Tuning a nanobody against a copper-binding protein from Piscinibacter

How do you grip a surface where small nonpolar side chains and stretches of bare backbone lie among histidines, threonines and arginines? A binder has to cover the greasy parts without leaving polar groups buried and unpaired. That is the problem posed by this site on a copper-binding protein from Piscinibacter, and the binder here is a nanobody (VHH).

Target sequence: MKRRLLLQSLGTAVAATAMSAGMAEPLPSDPLRGEIVKIDPERGTVELQHEPIPYLRLPGKRTVFRYHHPTVVLRVKAGDRVIFRADRFDGALVVTGPMIPLPR

Starting nanobody: QVQLQESGGGLVQAGGSLRLSCTYSGQGVIVYGVGWFRQAPGKERETVATINLFVGSTQYADAVKGRFTISRDNAKDTVYLEMNSLKPEDTAVYYCASESFDLRTGLSYNWGQGTQVTVSS

A model of the two together, with the target as the first chain:
């Protein structure tokens, strides 16, 4: 019907599709959360204050991530709390999808 | 608003190969993820393979690793599933699905109608 869950990630292990709403959504995952400290479009980087991310060996701290597509930062700005996805690619930390601002 | 069209399904003998295609389109959306899923009769739908269109990273179900390959052609807005060394247990309806970002409404998820793959012994 029309009830949509907005949580999605493509880089997550296949077994993580266990949410019941995942039957209606093809690519479920747990999103990461953070606050944008700074966006540098010339370098293609975003600095995030984020919760711990064990699979990237990151404690909860400020980390600079790269992004390879301008859509990643299209609807966000410094100071926004966001949902994002990240992975290590070619030795670098990368935000791998659009960042979604959280409601206040 | 994203439309997905699968093609390339059919009947194939065990040990054979098949390539599925998924063409996606939509106004005002950016598709950043595509996956292949399958559902055999009487079973839950399961993930087969996924690709992130921003960075090109891929993930595979254990049952298909080494036999199936997901790939993309961004110029044609198409994602492929190359299926090799097919087994009867690969028989299912195969669906592609997208994760996309609608510029007005945010995240959306869309399914194709599916294509039948039948692997005979």
């Amino acid at each position: 019907m029309k009830r949509r869950l907005l949580l999605q990630s493509l880089g997550t292990a296949v077994a993580a599709t266990a949410m019941s709403a995942g039957m209606a959504e093809p690519l479920p995952s747990d999103p990461l959360r953070g606050e944008i400290v700074k966006i540098d479009p010339e370098r293609g980087t975003v600095e995030l204050q984020h919760e711990p991310i064990p699979y990237l060996r990151l404690p909860g701290k400020r980390t600079v991530f790269r992004y390879h597509h301008p859509t990643v930062v299209l609807r966000v700005k410094a100071g926004d709390r966001v949902i994002f996805r990240a992975d290590r690619f070619d030795g670098a930390l990368v935000v791998t999808g659009p960042m979604i601002p959280l409601p206040r | 608003q994203v439309q997905l069209q699968e093609s390339g399904g059919g009947l194939v003998q065990a040990g054979g190969s098949l390539r599925l295609s998924c063409t996606y389109s939509g106004q005002g959306v950016i598709v950043y993820g595509v996956g292949w899923f399958r559902q055999a009769p009487g079973k839950e739908r399961e993930t087969v393979a996924t690709i992130n269109l921003f960075v090109g990273s891929t993930q595979y179900a254990d049952a298909v690793k080494g036999r199936f390959t997901i790939s993309r052609d961004n110029a044609k807005d198409t994602v492929y599933l190359e299926m090799n060394s097919l087994k009867p247990e690969d028989t299912a309806v195969y669906y592609c699905a997208s994760e996309s970002f609608d510029l007005r409404t945010g995240l959306s998820y869309n399914w194709g109608q599916g294509t039948q793959v039948t692997v005979s012994s």

Every structure is predicted, and every effect comes from comparing computed interface scores, with nothing measured. Residues are numbered sequentially along each chain, so the nanobody positions do not follow an antibody numbering scheme.

In the starting model, the binder's F54 in CDR2 lies against target H69, T71, V72, G97 and P98, while binder N52 hydrogen bonds to the backbone of target T96. CDR1 and CDR3 gather around the same patch, and several framework residues lean on target P26 and L27. Each round mutates the best design so far.

Round 1 tries Y32S+L103Y, and the pair is predicted to be deleterious. Beforehand, the ring of binder Y32 in CDR1 covers target G97 and P98, and binder L103 in CDR3 makes a backbone hydrogen bond to target R75. The variant cannot be placed reliably on the target. Glycine and proline offer a good resting place for a flat ring, so shrinking Y32 to serine is a plausible cost, though it cannot be separated from the change at 103.

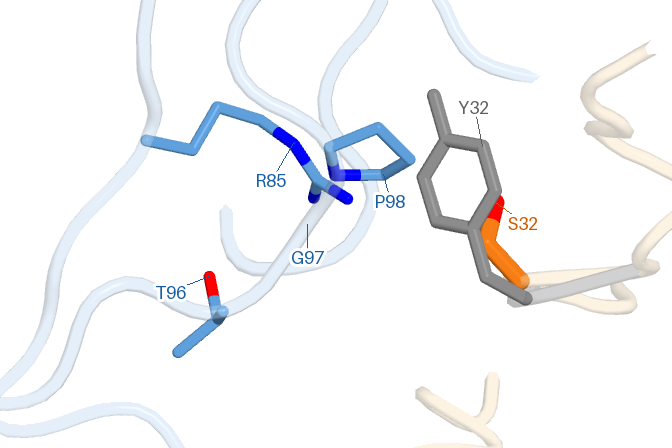
Y32S is overlaid on the earlier pose near target R85, T96, G97 and P98, with the old side chain gray, the new one orange and the target residues blue. Only one of the repeated predictions is pictured each time, with dashes for its possible hydrogen bonds; the text counts only contacts that most of the models share.

In round 2, I30N+G35L+F101Q+N110M gives weaker predicted binding. Binder I30 originally touches target T71, and binder F101 lies against target R75, P98 and I100, whereas the other two mutated positions make little or no contact. No dependable binding mode emerges afterwards. Putting amides in place of two hydrophobic side chains may be the trouble, since amides are costly to take out of water unless they find hydrogen bond partners.

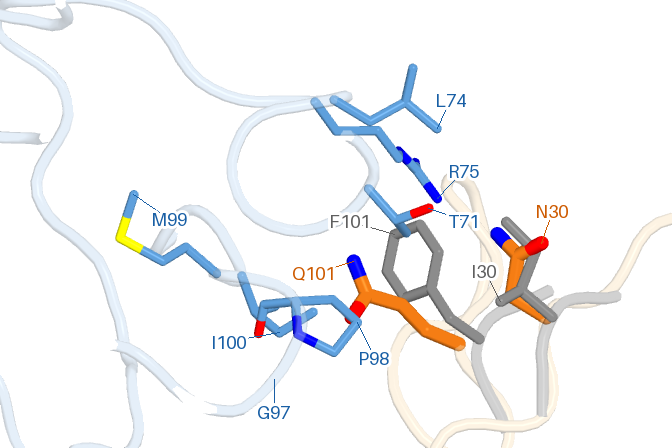
F101Q and I30N are overlaid on the earlier pose, with target residues including T71, R75, P98 and I100.

Round 3 brings L103R+Y109V, a predicted loss. Both positions are in CDR3, where binder Y109 rests on target E25 and P26, and the variant's own contacts are too uncertain to read. Valine has much less reach than tyrosine, and an arginine at 103 would put positive charge beside target R75. Either could be responsible.

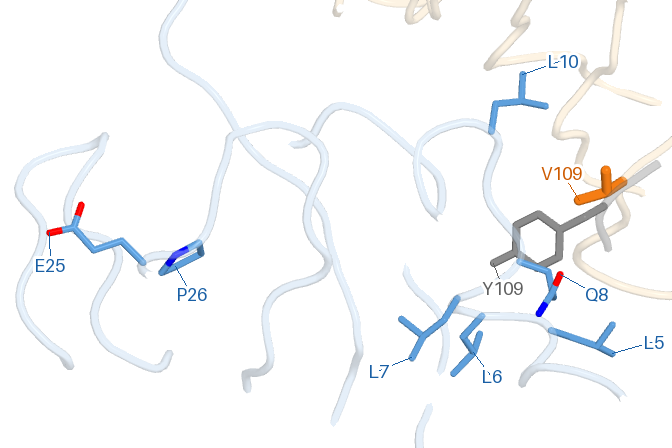
Y109V is shown with target L5 to Q8, L10, E25 and P26.

The round 4 variant, T50A+Y109I, is inferior by the score. In the starting design, T50 in CDR2 hydrogen bonds to the backbone of target L10 and touches target L27. Alanine has no hydroxyl to offer, and isoleucine at 109 lacks the flat face that tyrosine presents to target P26. Those are likely costs, but the model gives no trustworthy placement in which to check them.

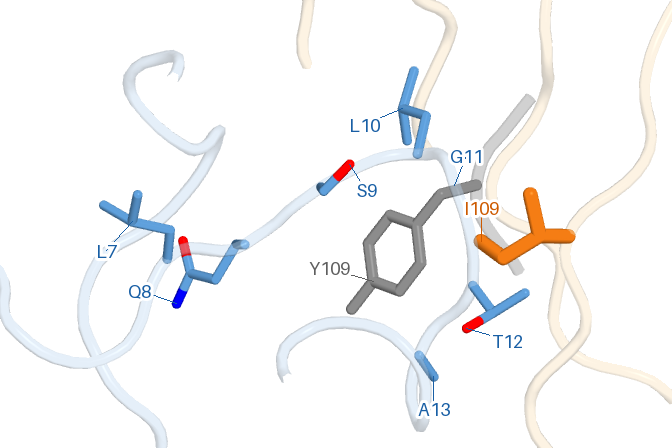
Y109I is shown with the target stretch from L7 to A13.

Round 5 makes the single mutation I30S, and predicted binding is weaker. The CDR1 isoleucine sits against T71 on a target helix, and with serine there the complex becomes poorly defined. This time the effect belongs to one position. Serine probably has too little carbon surface to cover the target threonine's methyl group.

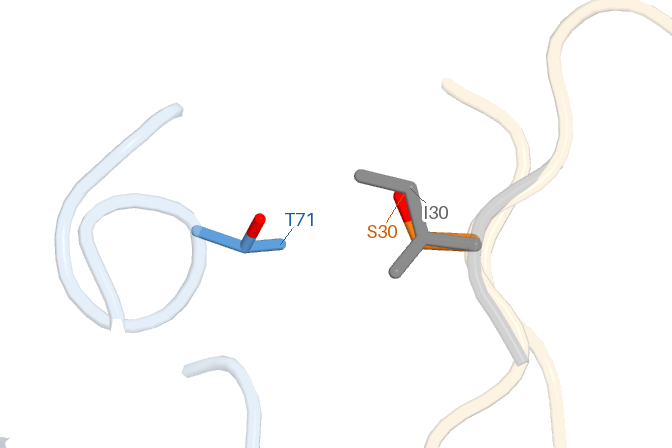
I30S is overlaid on the earlier pose beside target T71.

For round 6, G35E+N110S is predicted to be deleterious. Binder G35 only grazes target L27, binder N110 has no consistent partner, and the variant has no clear position on the target. The old contacts explain little, although a glutamate in a glycine's space, next to a leucine, could be awkward in both size and charge.

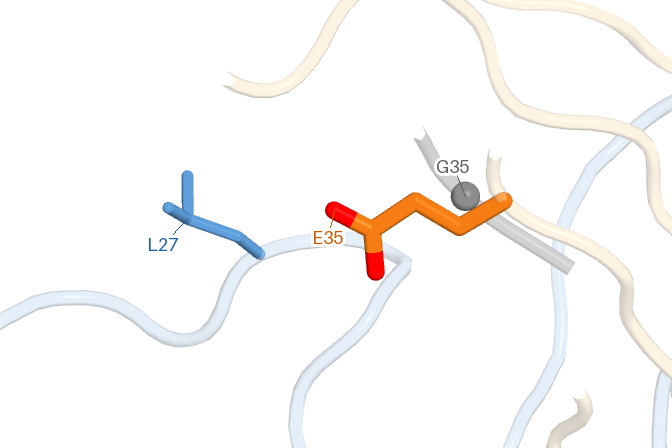
G35E is shown with target L27.

Round 7 tests I51Y+R104F, which is predicted to be neutral. Binder position 51 in CDR2 makes no lasting contact as either residue, and position 104 in CDR3 gives up only a glancing touch with target R75. The binder shifts, but these side chains seem to matter little to the interface. Neither mutation is kept, so the starting nanobody remains the best design so far.

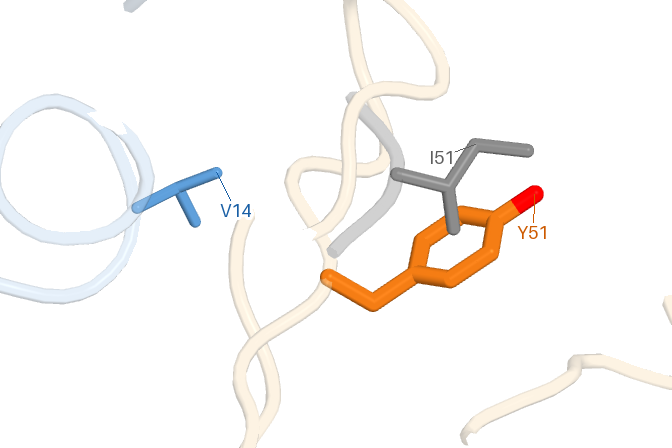
I51Y is shown with target V14.

Round 8 changes CDR3 with E99L+F101M+R104G+G106T, and the result is a predicted loss. Leucine cannot keep the salt bridge from binder E99 to target R85, and a flexible methionine replaces the ring lying on target P98 and I100. Binder R104 and G106 only brush target R75 to begin with. The missing charge pair is a reasonable suspect, but four mutations and an uncertain placement leave the cause open.

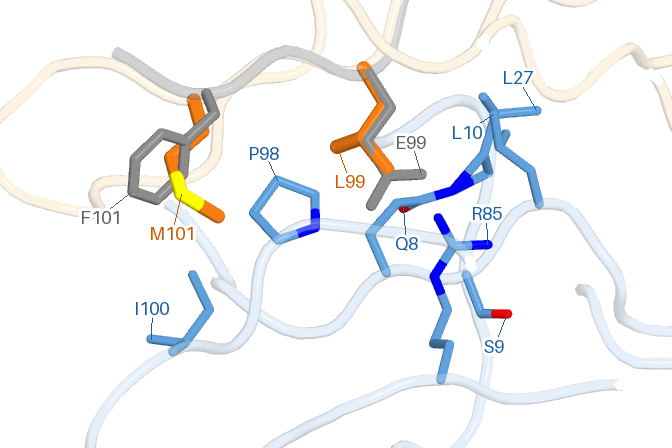
F101M and E99L are overlaid on the earlier pose, with target residues including L27, R85, P98 and I100.

With Y32A+G33L+G35M+F101H in round 9, predicted binding is weaker. Binder Y32 and F101 both normally touch target P98, and here one loses its ring while the other becomes more polar. Two binder glycines near target L27 also acquire bulky side chains. The model finds no convincing arrangement, perhaps because of lost cover over the proline, crowding around CDR1, or both.

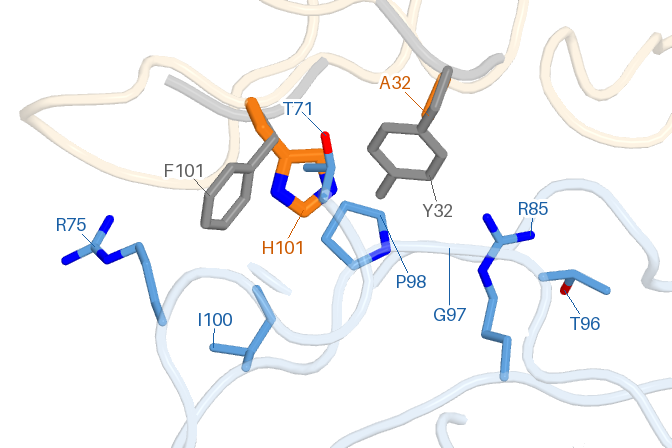
F101H and Y32A are overlaid on the earlier pose, with target residues including T71, R75, G97, P98 and I100.

Round 10 tries Y32W+Y109K, and the pair is predicted to be beneficial. Binder W32 keeps the tyrosine's contacts with target G97 and P98 and also reaches target L27. Binder K109 still lies along target P26 and now forms a salt bridge with target E25. As the nanobody shifts, its F37 picks up target A24 and its Q59 picks up target P28. A broader ring and a complementary charge both make chemical sense, so neither gets sole credit. Both mutations are carried forward.

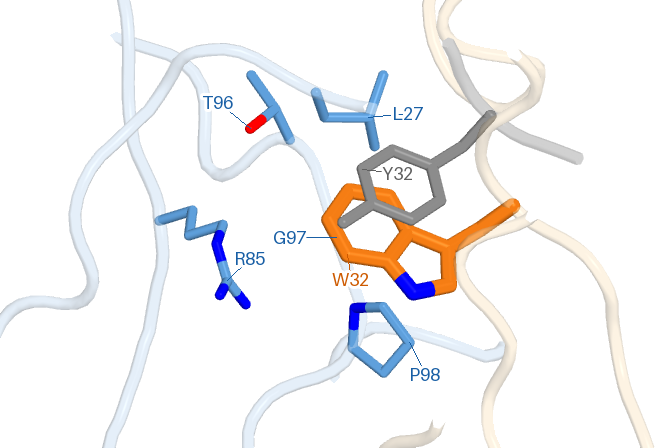
Y32W is shown with target L27, R85, T96, G97 and P98.

Round 11 adds V55F+L107I to that design, for a large predicted loss. Binder V55 in CDR2 by now nestles among target H68, F89 and T96, and binder L107 in CDR3 touches target I100. The variant cannot be positioned with any assurance. Both mutations preserve hydrophobicity, which points to shape: phenylalanine may overfill the valine's space, or isoleucine may branch in an unhelpful place.

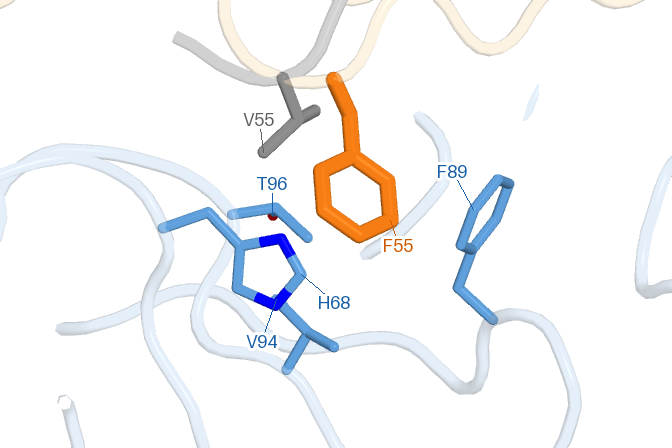
V55F is shown with target H68, F89, V94 and T96.

In round 12, T50Q+F54M+S98D+L103R is far inferior by the score. It removes the binder's F54 ring from target H69, T71, V72, G97 and P98, and puts a positive charge where binder L103 meets target L74 and R75. It also brings a longer amide and a carboxylate to positions near target P26. No reliable complex remains to inspect, and any of these changes could contribute.

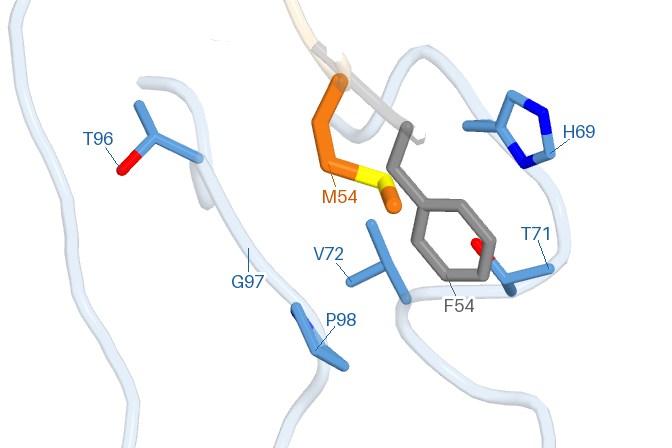
F54M is shown with target H69, T71, V72, T96, G97 and P98.

Round 13 makes the single mutation F101L, a predicted gain. Binder F101 touches target T71, R75, P98 and I100, and leucine keeps all but I100. The binder shifts, and its L103 loses contact with target L74. The contacts alone therefore do not explain the improvement. One possibility is that a smaller, still hydrophobic side chain fits more comfortably between the target's helix and P98. L101 joins the best design so far.

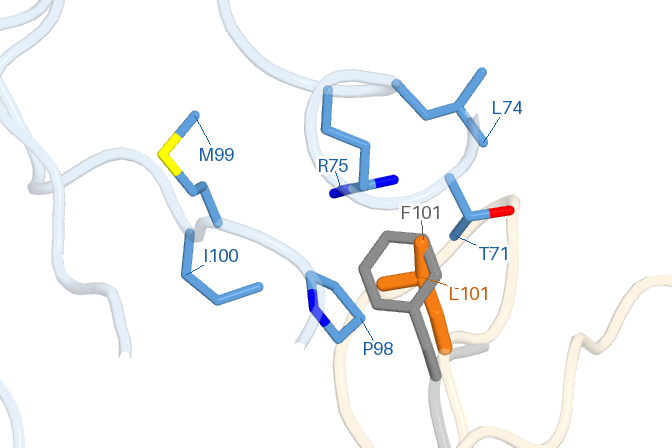
F101L is shown with target T71, L74, R75, P98, M99 and I100.

Round 14 introduces I30T+G33K+L103M+S108L, and predicted binding is stronger. Binder T30 keeps the isoleucine's contact with target T71 and adds a hydrogen bond to it. Unlike the serine of round 5, threonine supplies a hydroxyl while retaining a branched, partly nonpolar shape, which may be why it can do both. Binder M103 keeps the backbone hydrogen bond to target R75 and reaches target L74, as does binder L101 in the adjusted pose. Binder K33 and L108 have no regular target contact, just like their predecessors. The visible gains centre on 30 and 103, but no mutation is isolated, and all four are kept.

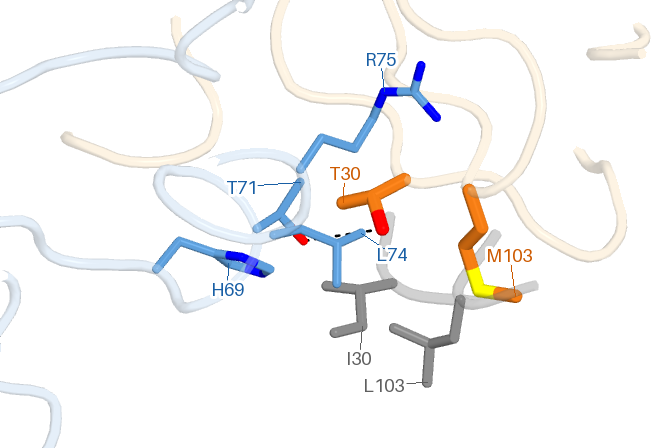
I30T and L103M are shown with target H69, T71, L74 and R75.

Round 15 tests F54G, which is predicted to be strongly deleterious. The binder's phenyl ring spans target H69, T71 and V72 on one side and G97 and P98 on the other, and without it the model cannot settle on a binding mode. Glycine would leave that surface uncovered and may loosen CDR2 as well. This single mutation suggests that F54 is an anchor, which also fits the loss in round 12.

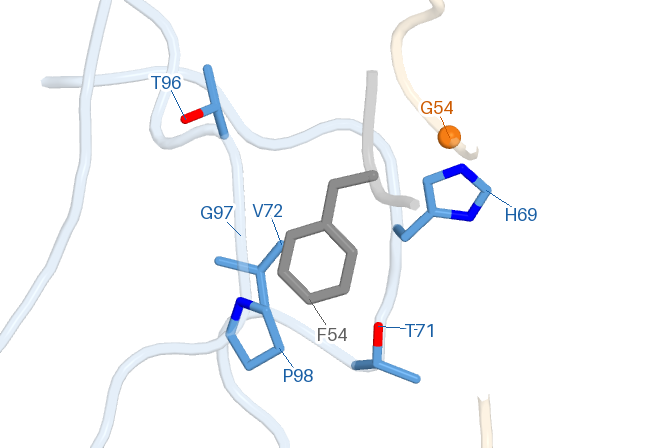
F54G is shown with target H69, T71, V72, T96, G97 and P98.

Round 16 applies the reversion L101F, and predicted binding is weaker. Phenylalanine keeps the leucine's contacts with target T71, L74, R75 and P98 and regains I100, but the binder moves and its T30 loses the hydrogen bond to target T71. That bond cannot be the whole explanation, because leucine is also favored in round 13, before T30 is present. An inference that fits both rounds is that the larger ring forces a less favorable seating of the binder. L101 stays.

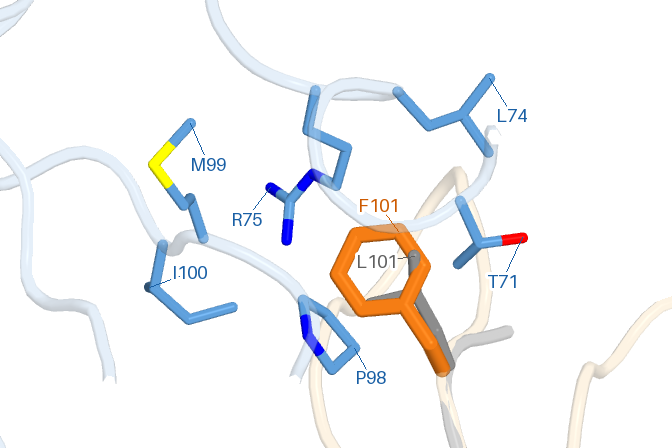
L101F is shown with the old binder overlaid on the new pose, beside target T71, L74, R75, P98, M99 and I100.

The best design overall is the one from round 14, which is I30T+Y32W+G33K+F101L+L103M+S108L+Y109K relative to the start. It is far superior to the starting nanobody by the score, although confidence in its predicted interface is only moderate.

Final nanobody: QVQLQESGGGLVQAGGSLRLSCTYSGQGVTVWKVGWFRQAPGKERETVATINLFVGSTQYADAVKGRFTISRDNAKDTVYLEMNSLKPEDTAVYYCASESLDMRTGLLKNWGQGTQVTVSS

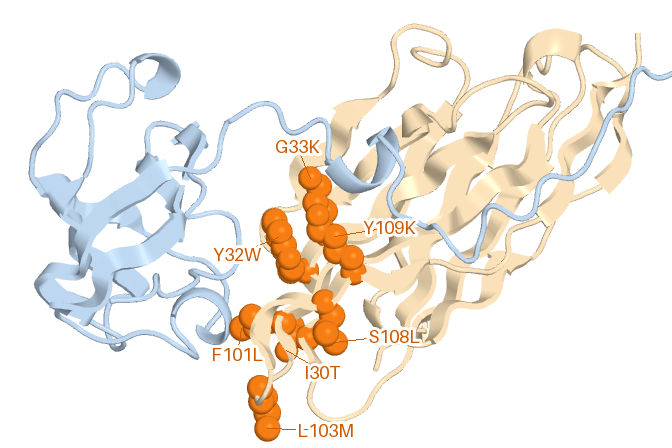
The whole final complex is shown with the target pale blue, the binder pale orange and the side chains that differ from the start as orange spheres.

What the predictions favor on this target is closely fitted hydrophobic cover over G97, P98 and the neighbouring stretch from T71 to R75. On the binder, that means a phenyl ring at 54, a broad aromatic such as tryptophan at 32, and leucine in preference to phenylalanine at 101. Around that core, the modelled binder has a compact V55 against target H68, F89 and T96, S57 against target F89, an uncharged M103 on target L74, and L107 on target I100.

The favored polar contacts are a threonine at binder position 30 that both touches and hydrogen bonds to target T71, binder N52 bonding to the backbone of target T96, and the binder backbone at 103 and 104 bonding to target R75. The salt bridges seen earlier from binder E99 and K109 are not among the final model's contacts, so they are less secure guides.

The predictions argue most directly against stripping the side chain from binder position 54, shrinking 30 to serine, and restoring the ring at 101. With less certainty, because the mutations come in groups, they also disfavor small residues at 32, bulk at 35 or 55, polar residues at 101, and an arginine at 103 beside the target's own R75.